# Binder variants against an RTX toxin-activating lysine-acyltransferase

The target was an RTX toxin-activating lysine-acyltransferase from Hyphomicrobiales.

Target sequence: MDGAVGAEPVNQMNGQISEETKKKLAGAKAALQSTFGQVVLAMSSVPRYRSQMISDLSHLVIDPLINDRVAIATPKASSGIEPPAIAIWATVSSEVDARISEQTKAGVFPIRLKPEDWKSGEIVWLLDVIAPTRELATLVLTQFHQVAKQDSIKIHPMVAHLVDPEVLSKLSTTGSSPSDTVGDEPSKHLN

Starting minibinder: SMSFPELYRHVMVLLLQNPGISFEEAIRRIEEDEELTEEEKEEAKELLKIYYEEYGGKNLLALFF

Folding the sequences together gives this model.
């Protein structure tokens, strides 16, 4: 039996560390791309997004997504062809809050934010909720509420109008006036 | 502490908010980031190394998709 002395590789732990990181990176990119597709699927299912250009996906989807400002709920029992429910939100400075308020008063939708606006401060805005069912809306709002962890939440008027008050009331256990904006504009123009 | 997907997005946000930032300055930003643990800082610096080597520190949005 020969006692062989193994050659000591002087080789690169750098190479193996970089290889592990590259594998993790590929997985993270694939997950981001998958989530991007889910959000676009949800947006494509509602009329309020039908006039958006593909180039708008950068500021509508990519920016909130990379800032962790999208909550997603999917039904487990689904055939896998139904769109998910999503909630889109921001935590903003007082300057950005004023810009969001200005846009809502002007009837602008979707709200336009710059990449740096999404995590610019502490004021929580719920900007949209898309849900195929009341149950999925409840699930995604629960996920949003758990992540936002705030005492008060400002809600875009369209969200307050489209989502049942019963579903929205689950947010009021932490906020003061989530439905304050519900009847703002409709009475002026149609009659 | 952050999961790797969270750390990846944290680094991408840094690069998107600072277009044209040099590798050396991006490294300094990571080293000074009080939200990151030492392990997270080391991993973030490896992400930066890969990004600058593969893309030369240019248009990051092309790498997302």
């Amino acid at each position: 039996m020969d006692g062989a002395v193994g050659a000591e590789p002087v080789n690169q732990m750098n190479g193996q560390i970089s290889e592990e990181t590259k594998k993790k990176l590929a997985g993270a990119k694939a997950a981001l791309q998958s989530t991007f597709g889910q959000v676009v699927l949800a947006m494509s299912s509602v009329p309020r997004y039908r006039s958006q250009m593909i180039s708008d996906l950068s500021h509508l989807v990519i920016d909130p997504l990379i800032n962790d400002r999208v909550a997603i709920a999917t039904p487990k029992a689904s055939s896998g062809i139904e769109p998910p429910a999503i909630a889109i939100w921001a935590t903003v400075s007082s300057e950005v809050d004023a810009r969001i308020s200005e846009q809502t008063k002007a009837g602008v939708f979707p709200i336009r934010l710059k990449p740096e606006d999404w995590k610019s401060g502490e004021i929580v805005w719920l900007l949209d909720v898309i849900a195929p069912t009341r149950e999925l809306a409840t699930l995604v709002l629960t996920q949003f509420h758990q992540v936002a962890k705030q005492d008060s939440i400002k809600i875009h008027p369209m969200v307050a109008h489209l989502v049942d008050p019963e579903v929205l009331s689950k947010l009021s256990t932490t906020g003061s006036s989530p439905s304050d904006t519900v009847g703002d504009e409709p009475s002026k123009h149609l009659n | 502490s952050m999961s790797f997907p969270e750390l990846y997005r944290h680094v991408m946000v840094l690069l998107l908010q600072n277009p044209g930032i040099s590798f050396e300055e991006a490294i300094r930003r990571i080293e000074e980031d009080e939200e990151l643990t030492e392990e997270e800082k080391e991993e973030a610096k490896e992400l930066l190394k890969i990004y600058y080597e593969e893309y030369g520190g240019k248009n990051l949005l092309a790498l997302f998709f």

All structures and binding outcomes described here were predicted by computation rather than measured.

## Binder helices 1 and 3

Step 1 applied P5→W + R9→N + I50→W to the template (the best design so far, initially the starting sequence). Binder P5 grazed target A28, R9 touched target I66 and formed a salt bridge with D68, and I50 lay against target K22. There was reason to expect much weaker binding. No reliable pose emerged; the loss of charge or the bulky tryptophans could have been responsible.

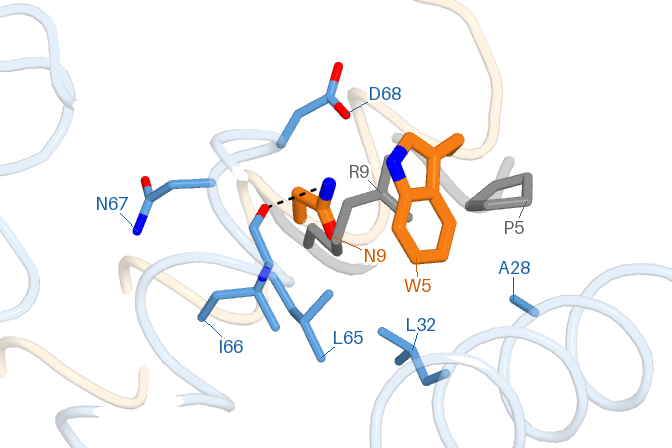
R9→N and P5→W near target A28, I66 and D68, with old side chains gray, new ones orange and target residues blue. Only one of the repeated predictions is pictured each time, with dashes for its possible hydrogen bonds; the text counts only contacts that most of the models share.

Step 2 combined Y8→F + R9→Y + E54→T. Binder Y8 rested on target L25, A28, K29 and L32, R9 paired with target D68, and E54 brushed target K22. Predicted recognition was far poorer than in the template. The variant could not be placed confidently. Removal of R9 was again a plausible cause, though never isolated.

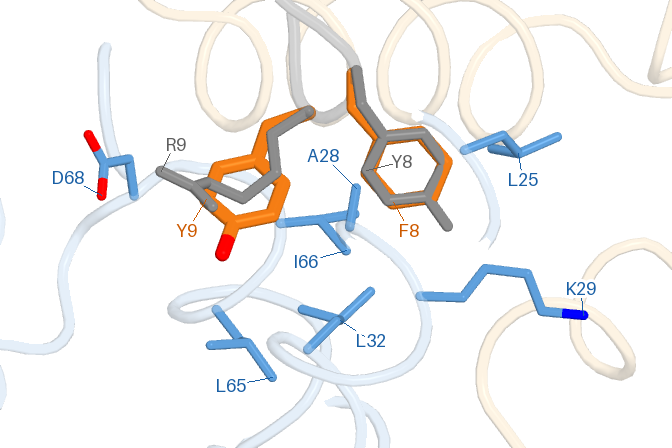
Y8→F and R9→Y near target L25, L32, I66 and D68.

Step 3, E46→M, replaced a glutamate that touched target I17 and hydrogen-bonded to target T21. The edit was expected to lower affinity. The pose was uncertain, but methionine would be a poor substitute in that hydrogen bond.

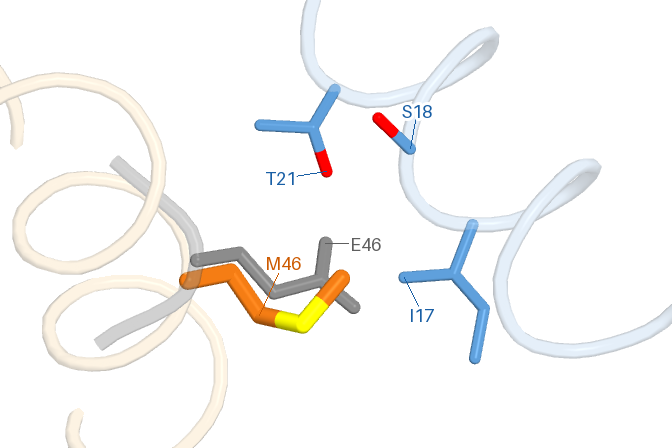
E46→M near target I17, S18 and T21.

Step 4 introduced F4→Y + P5→F + V13→W. Binder F4 covered target T21, K24, L25 and A28, P5 skimmed target A28, and V13 met target I66. The variant was predicted to bind less strongly. Added bulk may have crowded helix 1, although no dependable pose was available to show it.

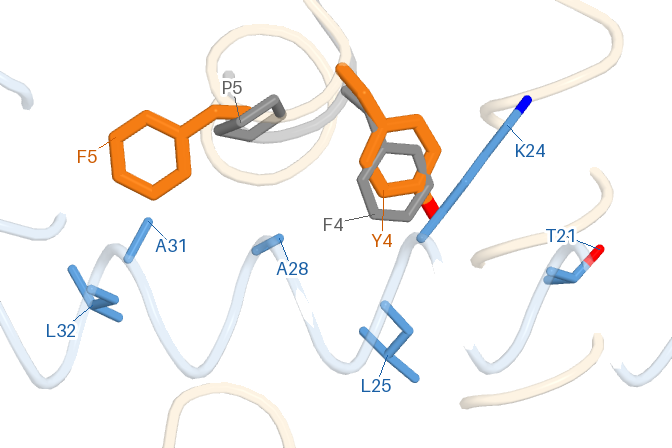
F4→Y and P5→F near target T21, K24, L25 and A28.

Step 5, L16→V, shortened a side chain lying against target I66. There was reason to expect much stronger binding, and the variant became the template. V16 retained target I66 and added P115, while binder F64 lost target I62 and I66. The smaller residue may have let helix 1 settle closer to target P115.

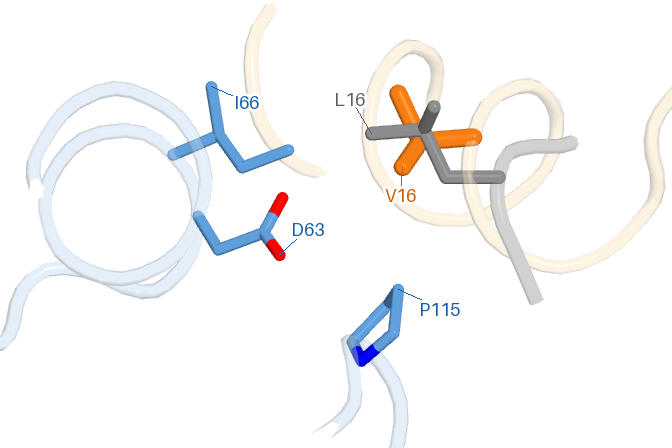
L16→V near target D63, I66 and P115.

## Around target L25 and L32

Step 6 combined M12→W + E46→L + L63→V. Binder M12 touched target L32 and I66, E46 hydrogen-bonded to target T21, and L63 had no consistent partner. Modelled recognition fell far below the template's. No credible pose resulted, and any of the edits could have contributed.

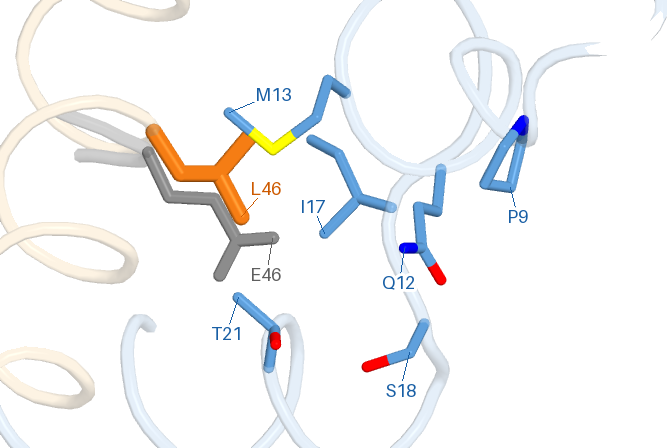
E46→L near target I17, S18 and T21.

Step 7 made the single edit L63→I at that largely unengaged position. It was expected to lower affinity sharply. I63 only grazed target K29. Binder R9 and V13 lost target I66, V13 reached target K119, and binder Q17 hydrogen-bonded to target N67. Branching close to the backbone may have disturbed helix 4 and shifted the binder.

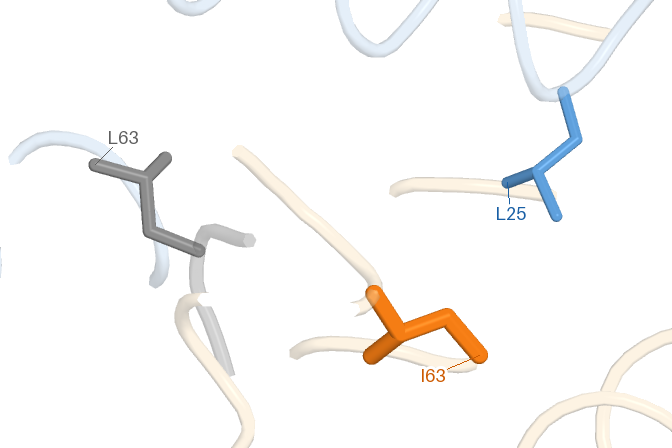
L63→I near target L25, with the old binder superposed on the new pose.

Step 8, Y8→F, removed the hydroxyl from the ring spanning target L25, A28, K29 and L32. In the prediction, the variant bound less strongly. F8 kept only target L25 and A28, while binder F64 regained target I62. The hydroxyl may have helped position the ring in this template.

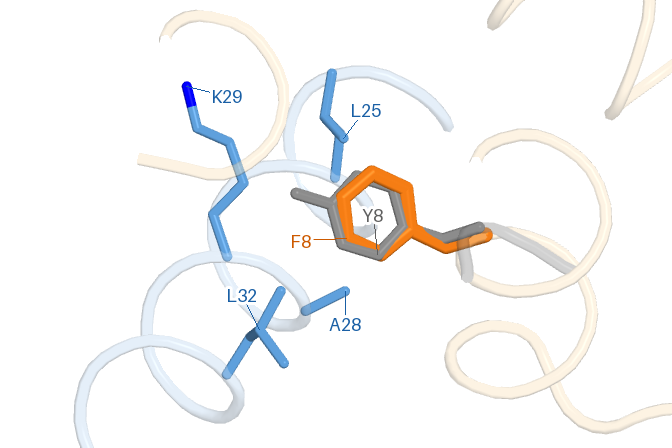
Y8→F near target L25, A28, K29 and L32.

Step 9, F4→I, replaced a ring that contacted target K24, L25 and A28. There was reason to expect about the same binding, and the template was retained. I4 touched only target K24, and binder Y8 traded target A28, K29 and L32 for K24. The contacts did not explain why these losses were tolerated.

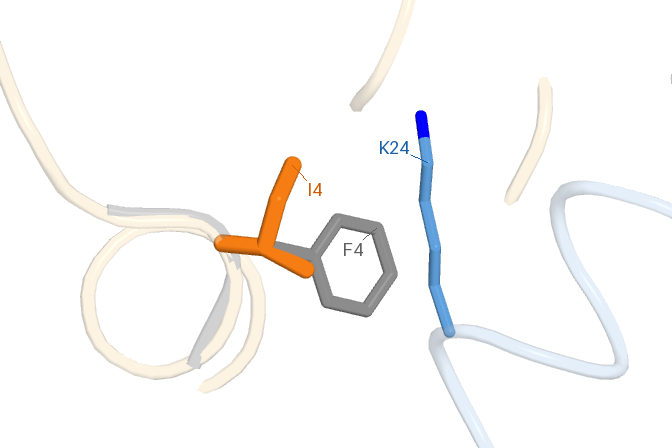
F4→I near target K24, with the old binder superposed on the new pose.

## Around target S18 and T21

Step 10 introduced Q17→V + E46→Q + E53→K. Binder Q17 lay against target P115 and E116, E46 hydrogen-bonded to target T21, and E53 brushed target I17. Predicted recognition improved, and all three edits entered the template.

V17 kept the same partners, and K53 lightly touched target M13 and I17. Q46 contacted target S18 and T21 and hydrogen-bonded to the backbone of Q16 and S18. Binder E43 gained a hydrogen bond to target T21, L47 also reached T21, and I50 met target K22. Unlike glutamate, glutamine can donate hydrogen bonds as well as accept them, which may have helped, although no edit was tested alone.

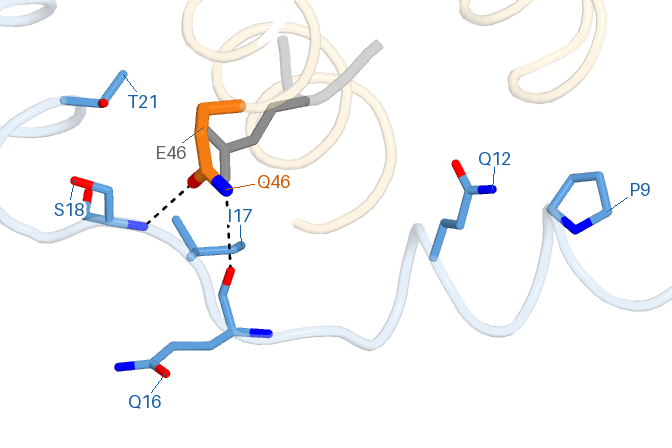
E46→Q near target Q16, I17, S18 and T21.

Step 11, L47→E, altered a leucine seated against target T21 and L25. The edit was expected to lower affinity greatly. No trustworthy pose was obtained; burying a charge against target L25 was probably costly.

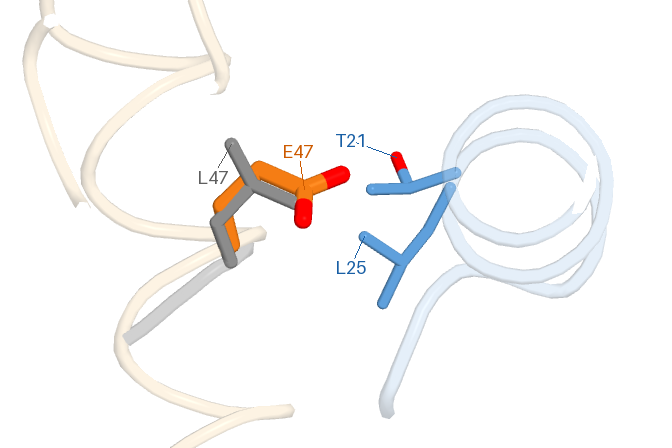
L47→E near target T21 and L25, with the variant superposed on the earlier pose.

## Binder helix 1, helix 4 and the C-terminus

Step 12 applied Y8→F to the updated template, where the tyrosine still met target L25, A28, K29 and L32. The variant was predicted to bind about as strongly and was not adopted. This time F8 preserved all those contacts, suggesting that the ring sufficed in this background.

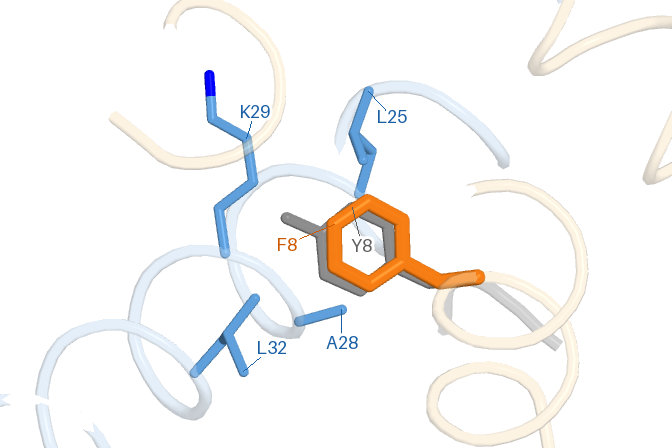
Y8→F beside target L25, A28, K29 and L32.

Step 13, M12→L, replaced a methionine touching target L32 and I66. There was reason to expect stronger binding, and the edit was carried forward. L12 kept only target I66. Binder L63 gained a backbone hydrogen bond to target K29, F64 moved from target I62 to L25, and F65 reached target L32. The shorter leucine may have made room for the binder's C-terminal end to engage.

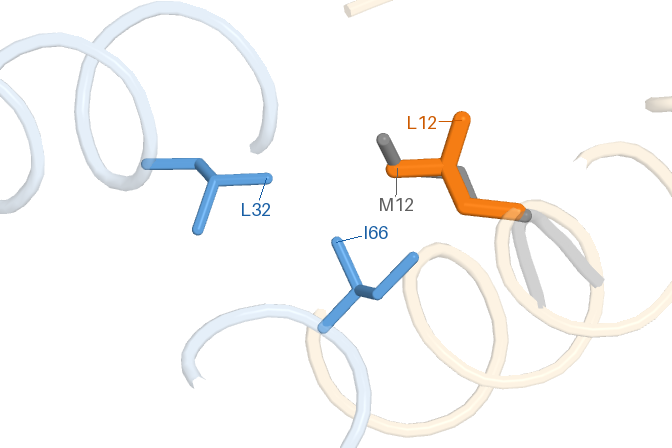
M12→L near target L32 and I66.

Step 14 made Y8→F in the L12 template, where the tyrosine had the same partners as before. Computed recognition was poorer than in the template. F8 kept its contacts and binder F23 reached target Q12, but the contacts gained in step 13 disappeared. The hydroxyl's value therefore seemed to depend on the surrounding sequence, and here may have lain in supporting the C-terminal arrangement.

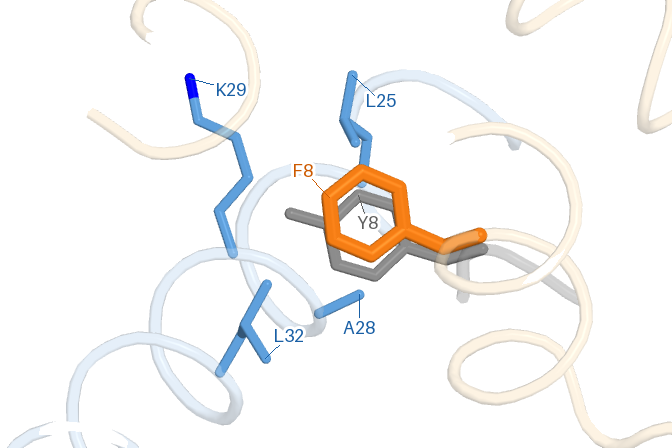
Y8→F with target L25, A28, K29 and L32.

Step 15, L63→F, enlarged the residue that made a backbone hydrogen bond to target K29. The edit was expected to lower affinity. F63 took over target L25 from binder F64, the hydrogen bond passed to binder A62, and Q46 gained target I17. The extra ring probably pushed helix 4 into a less favorable position.

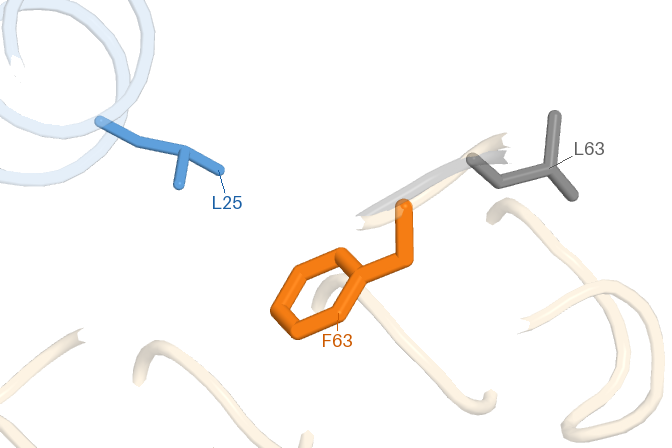
L63→F near target L25.

Step 16 combined F4→G + Y55→R + F65→D. Binder F4 covered target T21, K24, L25 and A28, and Y55 skimmed target K29. Binder F65 nestled against target L32, F36 and I62, with a backbone hydrogen bond to Q33. The variant was predicted to bind far less strongly. Its placement was unresolved. Glycine may have loosened helix 1, and aspartate was probably ill suited to a hydrophobic patch, but the effects could not be separated.

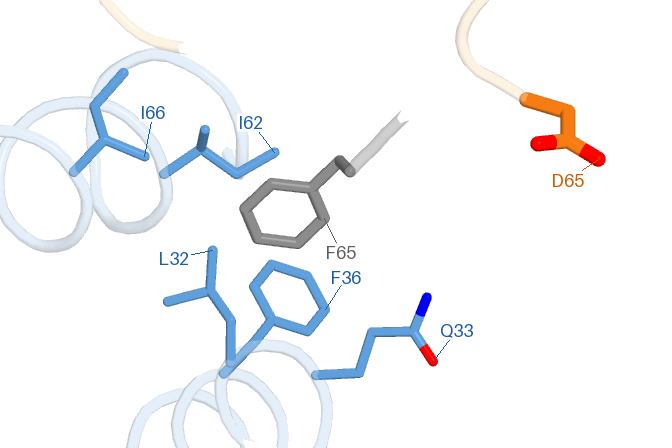
F65→D near target L32, Q33, F36 and I62, with the variant superposed on the earlier pose.

## The whole interface

The best design was the step 13 template, carrying M12→L + L16→V + Q17→V + E46→Q + E53→K. It was predicted to bind far better than the start, and its interface was modelled with confidence.

Final sequence: SMSFPELYRHVLVLLVVNPGISFEEAIRRIEEDEELTEEEKEEAKQLLKIYYKEYGGKNLLALFF

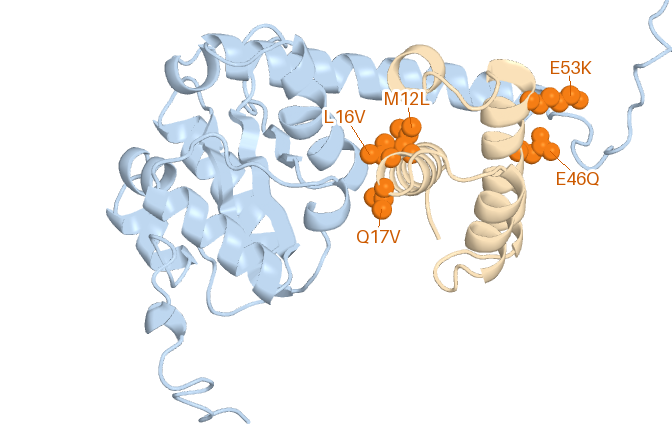
The final complex, with the target pale blue, the binder pale orange and side chains that differ from the start as orange spheres.

The predictions favored compact aliphatic side chains on binder helix 1, with L12, V13 and V16 against target I66, and V16 and V17 against target P115. Of these, V16 and L12 were supported by single edits. Binder F4, Y8, L47, I50 and F64 made a hydrophobic cover for target L25, and F65 occupied the patch formed by target L32, F36 and I62. Position 4 tolerated isoleucine, whereas tyrosine was the safer ring at position 8. Leucine was preferred at 63 over both isoleucine and phenylalanine.

Around this core, the favored design paired binder R9, E43 and E54 with the opposite charges of target D68, K24 and K22, respectively, and offered the amide of Q46 to the target backbone. The predictions argued against a negative charge at binder position 47 and methionine at 46. Less conclusively, since the edits came in groups, they also disfavored replacing R9, putting large aromatics at 5, 12 or 13, and introducing glycine at 4 or aspartate at 65.